Designing a minibinder against a phage head-tail connector protein

The target was a phage head-tail connector protein from Oscillospiraceae.

Target sequence: MAVALANVKTALGISASVYDVELTALIASAEADLKLSGIVVYEATDPLIVTAVTAYCQANRGTDVDKRQKYAEMYKAQKRNLMLASEYTEVVVEA

Starting binder sequence: SEEERERRRKELEREIQEVLAEALQRMIKVFDEKRPSKRELERIYNEAKRKLDRLIEKARRYGLEEYEPNIEQILADLWSLVNEVR

Backbone model:
Amino acid sequence: MAVALANVKTALGISASVYDVELTALIASAEADLKLSGIVVYEATDPLIVTAVTAYCQANRGTDVDKRQKYAEMYKAQKRNLMLASEYTEVVVEA
Amino acid sequence: SEEERERRRKELEREIQEVLAEALQRMIKVFDEKRPSKRELERIYNEAKRKLDRLIEKARRYGLEEYEPNIEQILADLWSLVNEVR
């Protein structure tokens, strides 16, 4: 289930639609990275997931290299934390 | 009992996750400012540290010491976010 763009925009204090295409692409990238780490079970509005995806978006947009690095650290920390919880890491077994 | 241990494990996992998520949500907002305040980041860290220290003690009481390294990593991650701000 895709993370809600509206929740990410709210977390960032963004109301303008001019960023929607960029944020949508970054959300998809974040979700692909979460999936690679086994984080595949979540609600679109789950605040723990929204927090991770928001940090990922900020790590990959903007021109301030130092801030982007801090956001990347936040994403990695939250992703590690999500991997600890069995409720997020249901393994999909393929035949 | 095995049922009680599993219940305690899920409780502890949730509590750890909530402390980190709350701290990160607050730090995201601080870093979005033109001049992120180190004092505000330190306050967020200290509040999170108090909660995480209690969760370390809780993990020991529950016999779930395997979570202590993860809590320590969270503390290190949060401190790294604070320590780079001038």

Every structure and binding outcome here is a prediction from a model of the interface, not a measurement.

1. Swapping I to T at position 74, in the binder's third helix, reduced predicted binding. Isoleucine had only grazed the target's N81, whereas threonine hydrogen-bonded to it, and the binder's E13 and A21 gained contacts with target A85 and T51. These gains did not explain the decline. The starting design was kept.

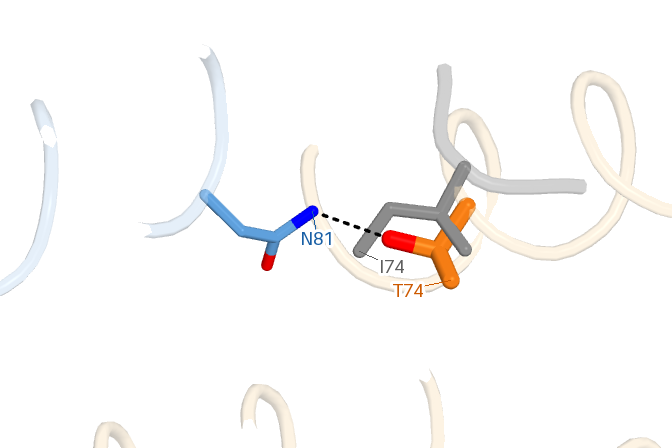
I to T at position 74 beside target N81, with the old side chain in gray, the new one in orange and the target in blue. These views use one predicted model apiece and draw its polar contacts as dashes; the text goes by what most predictions agree on, which may be fewer bonds.

2. With D to E at position 77, also in the third helix, predicted affinity fell. Both acids rested against the target's A77 and formed a salt bridge with its R80, so the contacts offered no reason for the difference. Aspartate stayed.

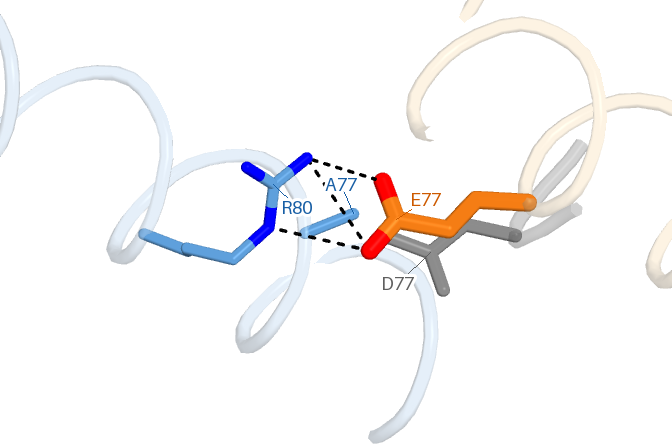
D to E at position 77, with target A77 and R80.

3. The mutant with E to D at position 84, in the loop after the third helix, was a better predicted binder. Glutamate had simply lain against the target's K70, while aspartate, one methylene shorter, formed a salt bridge with it. A shorter side chain may have fitted this spot more easily. This mutant became the best design so far.

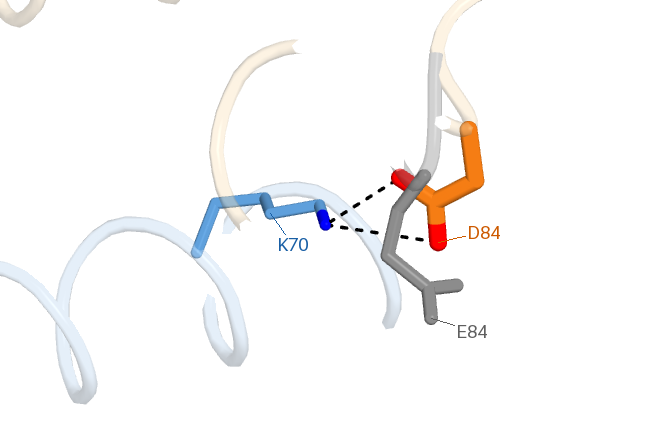
E to D at position 84, with target K70.

4. Changing I to N at position 16, in the first helix, gave a mutant predicted to bind more weakly. Either residue made only marginal contact with the target's N81, though the binder's S80 lost a hydrogen bond to target E73. Asparagine is polar and a poor helix former, so it may have unsettled the binder itself. Isoleucine was retained.

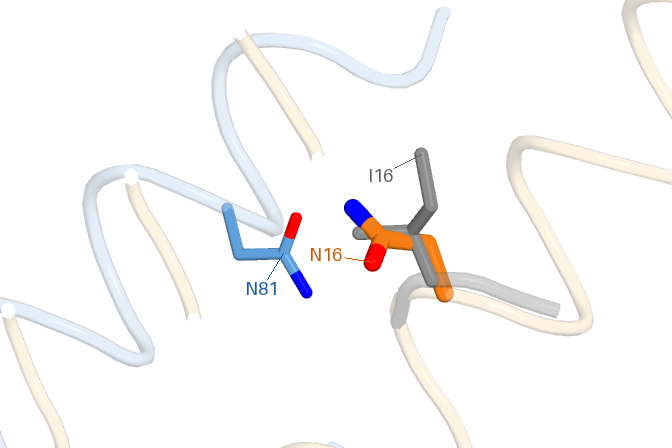
I to N at position 16, with target N81.

5. Predicted affinity rose with Q to N at position 17, in the first helix. Like glutamine, asparagine touched the target's L48 and N81 and hydrogen-bonded to the N81 backbone, but it also bonded to target Q78 and the backbone of L82. The binder's E13 and L20 gained contacts, while its L24 and S80 lost some. The shorter side chain probably placed its amide better among these polar partners, and the swap was carried forward alongside D84.

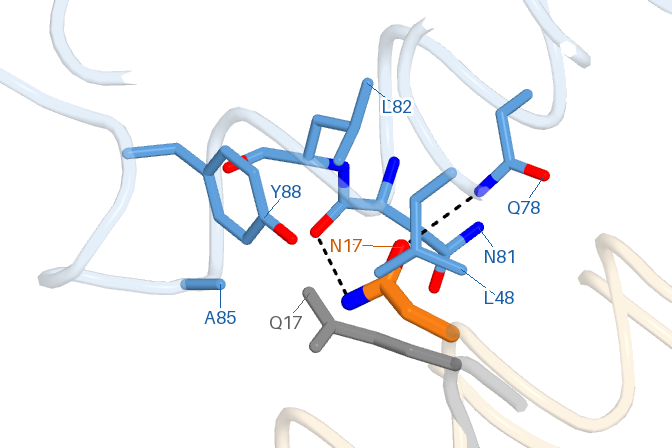
Q to N at position 17, with target L48, Q78, N81 and L82.

6. Swapping Q to M at position 25, further along the first helix, left predicted binding unchanged. Methionine could not keep glutamine's hydrogen bond to the target's T51, but it lay against both T51 and A11. Elsewhere, the binder's D32 gained a hydrogen bond to target Q58, while bonds to target Q78 and Y71 disappeared. Gains and losses may have cancelled, and glutamine stayed.

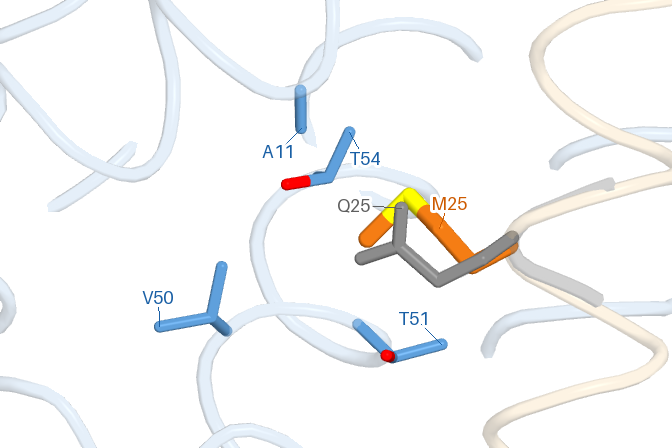
Q to M at position 25, with target A11, V50, T51 and T54.

7. The mutant with E to K at position 33, in the loop after the first helix, was predicted to bind about as well as the best design so far. Both residues hydrogen-bonded to the target's K67 through their own backbone, which probably explains why reversing the side chain's charge mattered so little. The swap was not kept.

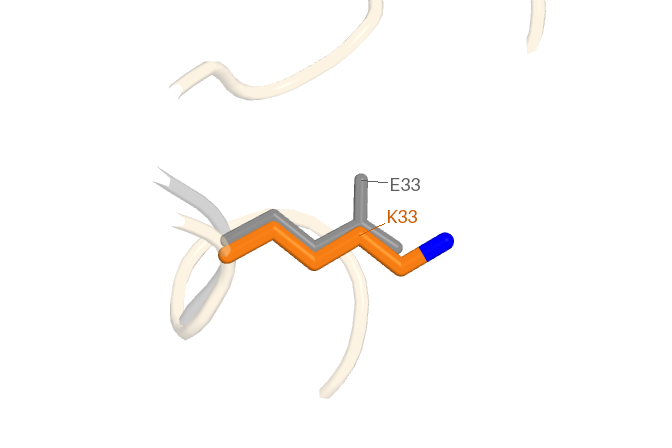
E to K at position 33, with no target residue near enough to be drawn.

8. Predicted affinity held steady after F to Y at position 31, late in the first helix. Either ring nestled against the target's K70, Y71 and M74, with the same backbone hydrogen bonds to target K67 and Y71. The added hydroxyl found no partner on the target, suggesting that the ring was the useful part. Phenylalanine remained.

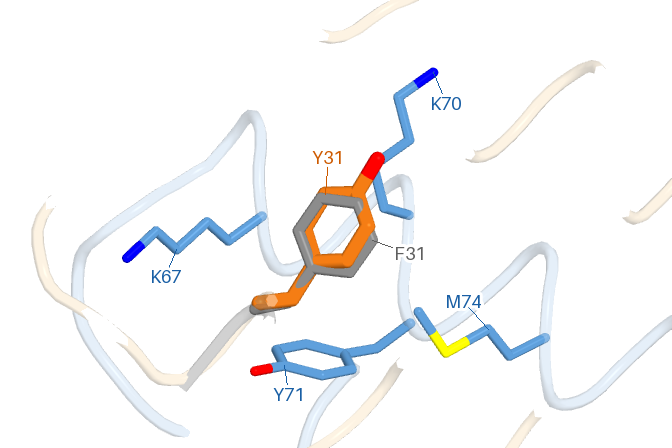
F to Y at position 31, with target K67, K70, Y71 and M74.

9. Changing Q to K at position 25 made no real difference to predicted binding. Lysine gave up the hydrogen bond to the target's T51 and scarcely reached that residue. Since methionine had also lost this bond without penalty, it probably contributed little. Glutamine was again kept.

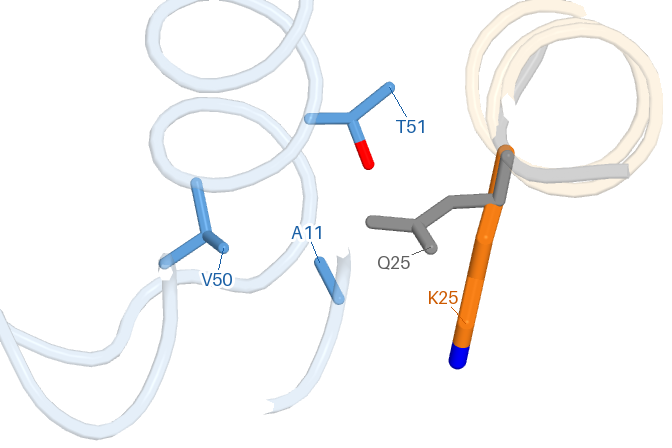
Q to K at position 25, with target A11, V50 and T51.

10. The swap of I to T at position 74, now made in a binder carrying N17 and D84, improved predicted binding. Isoleucine had leaned on the target's N81, whereas threonine hydrogen-bonded to both R80 and N81. The binder's N70 and Q73 also gained contacts with target R80, and its E13 bonded to target S86, although its A21 and F31 lost contacts. In the starting design, threonine had bonded only to N81 and predicted affinity had fallen, so its value may have depended on surroundings that let it engage R80 too. This became the best design so far.

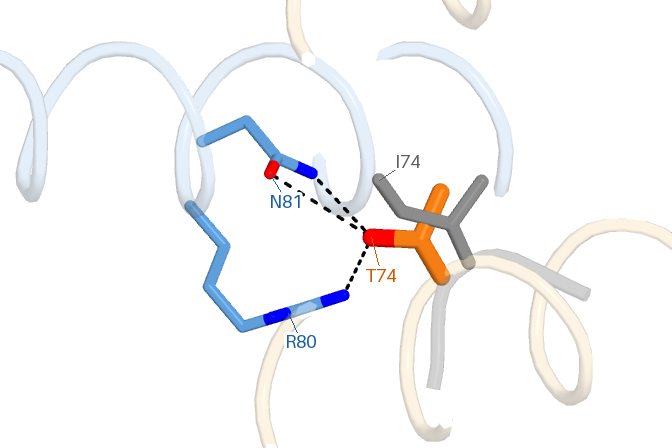
I to T at position 74, with target R80 and N81.

11. With K to H at position 10, early in the first helix, predicted binding was unchanged. Histidine preserved lysine's contact with the target's E87 and added a hydrogen bond to its S86. A bond at the edge of an interface competes with water, which may be why it brought no benefit. Lysine stayed.

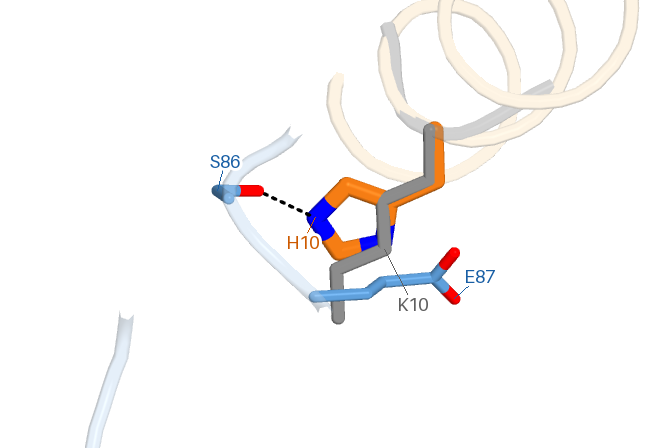
K to H at position 10, with target S86 and E87.

12. Swapping D to A at position 84 produced a comparable predicted binder. Alanine touched the target's K70 but could not form the salt bridge, and the binder's S80 lost its hydrogen bonds to target K70 and E73. The binder's F31 regained a backbone bond to target Y71. The earlier gain from aspartate may therefore have owed more to removing the longer glutamate than to pairing charges. Aspartate was retained.

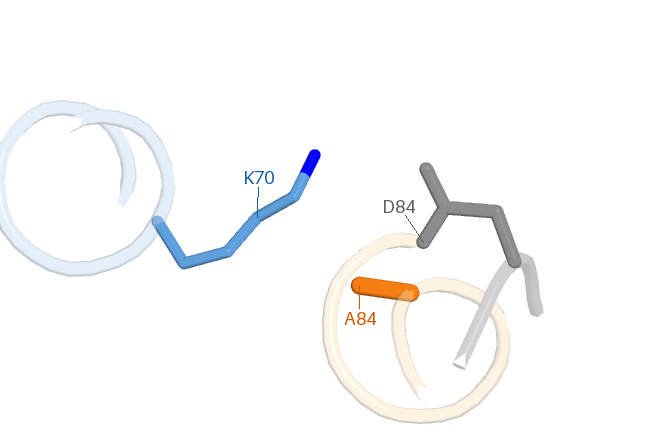
D to A at position 84, with target K70.

13. Made in the binder carrying N17, T74 and D84, D to E at position 77 left predicted affinity about level. The contact with the target's A77 and the salt bridge to its R80 again survived, and the binder's F31 recovered its backbone bond to target Y71. The contacts did not clearly show why glutamate was now tolerated. Aspartate remained.

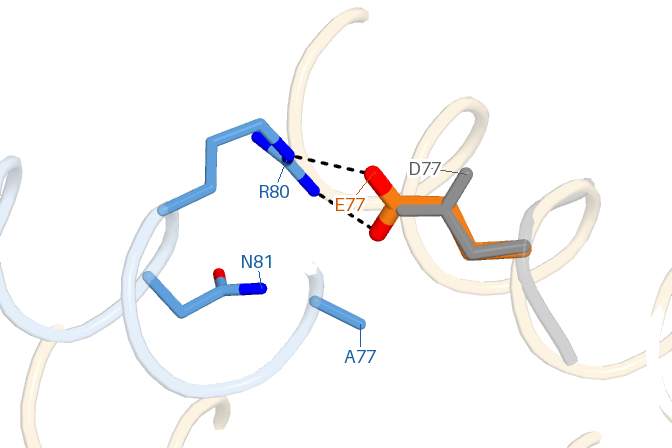
D to E at position 77, with target A77, R80 and N81.

14. The mutant with I to E at position 28, in the first helix, was predicted to bind far more weakly. Isoleucine had sat against a largely nonpolar patch formed by the target's T54, A55, Y71 and M74. Glutamate kept only Y71 of these and hydrogen-bonded to target Q58. Elsewhere, the binder's N17 lost its bond to target Q78, and its D84 came close to the similarly charged target E73. The new hydrogen bonding probably could not repay the lost hydrophobic contact and the cost of drawing a charge out of water. Isoleucine stayed.

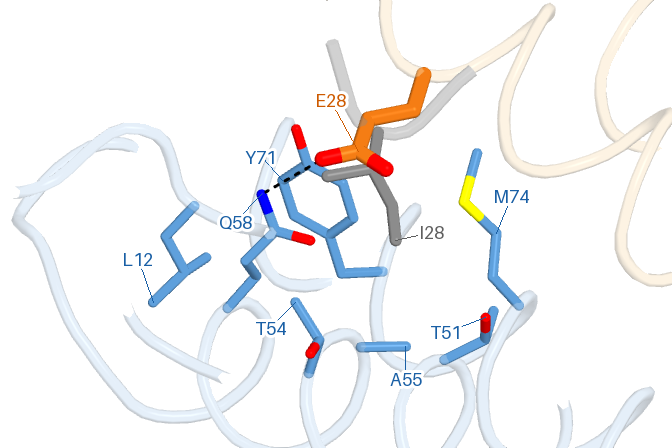
I to E at position 28, with target T54, A55, Q58, Y71 and M74.

15. Predicted binding was unaffected by E to D at position 18, in the first helix. Both acids merely brushed the target's L48, although the binder's R14 gained a contact with that leucine. Position 18 seemed too peripheral for the acid's length to matter, and the swap was dropped.

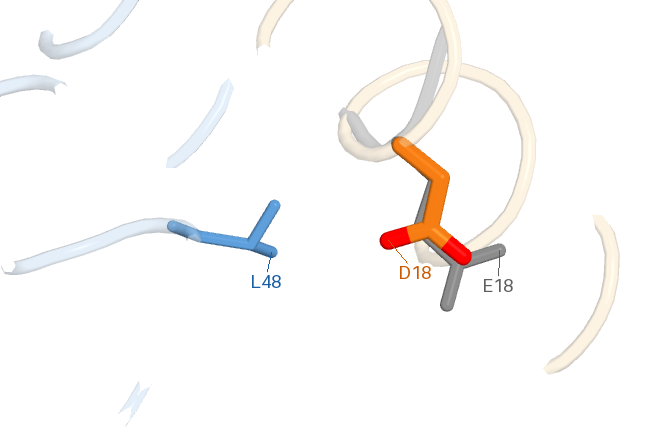
E to D at position 18, with target L48.

16. After N to Q at position 17, predicted affinity fell sharply. Glutamine still met the target's L48 and N81, but it lost the hydrogen bond to Q78 and all contact with L82. The binder's K10, A21 and N70 also lost contacts with target E87, Q78 and R80, respectively. This reversal supported the inference that the site favors the shorter amide, and asparagine was kept.

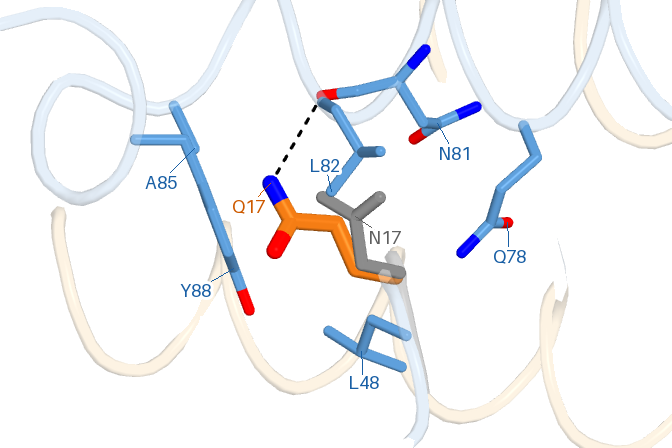
N to Q at position 17, with target L48, Q78, N81 and L82.

17. Changing S to D at position 80, late in the third helix, gave neither a better nor a poorer predicted binder. The residue's backbone still hydrogen-bonded to the target's K70, but serine's bond to target E73 was lost, as expected when a hydroxyl donor gives way to a carboxylate. That bond apparently mattered little. Serine stayed.

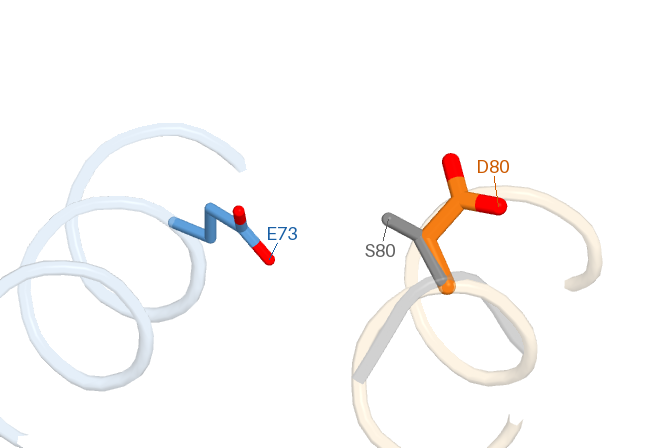
S to D at position 80, with target E73.

The best design overall was mutant 10, which combined Q to N at position 17, I to T at position 74 and E to D at position 84. It was a far better predicted binder than the starting design, and its interface was modelled with confidence.

Final binder sequence: SEEERERRRKELEREINEVLAEALQRMIKVFDEKRPSKRELERIYNEAKRKLDRLIEKARRYGLEEYEPNIEQTLADLWSLVNDVR

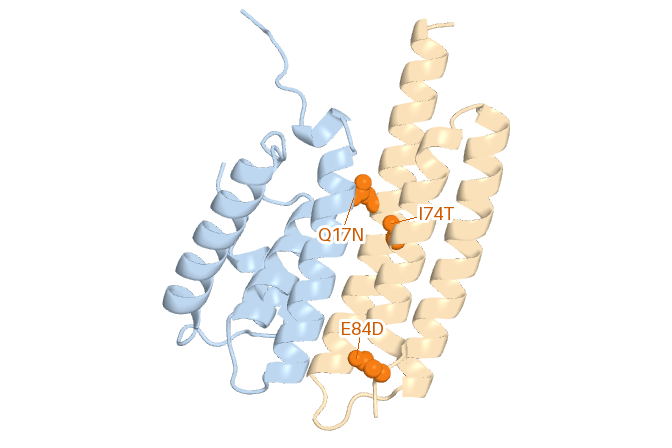
The final complex, with the target in pale blue, the binder in pale orange and the side chains that differ from the start as orange spheres.

The predictions favored a binder whose first and third helices offered this target both nonpolar contact and well-placed hydrogen bonds. The clearest preferences were at binder positions 28 and 17. Position 28 favored hydrophobic isoleucine against the target's T54, A55, Y71 and M74, with either aromatic ring tried serving nearby at binder position 31. Position 17 favored asparagine's short amide, bonded to target Q78 and the backbone of N81 and L82.

On the third helix, threonine at position 74 was favored for the target's R80 and N81, but only in the binder that already carried N17 and D84. Aspartate at position 77 paired with target R80, and glutamate never improved on it. In the following loop, position 84 suited a short side chain beside target K70, whether aspartate or alanine. Binder positions 10, 18, 25, 33 and 80 tolerated the swaps tried without gaining from them. Above all, the predictions argued against an acid at position 28 and the longer amide at position 17, and they also disfavored asparagine at position 16 and glutamate at position 84.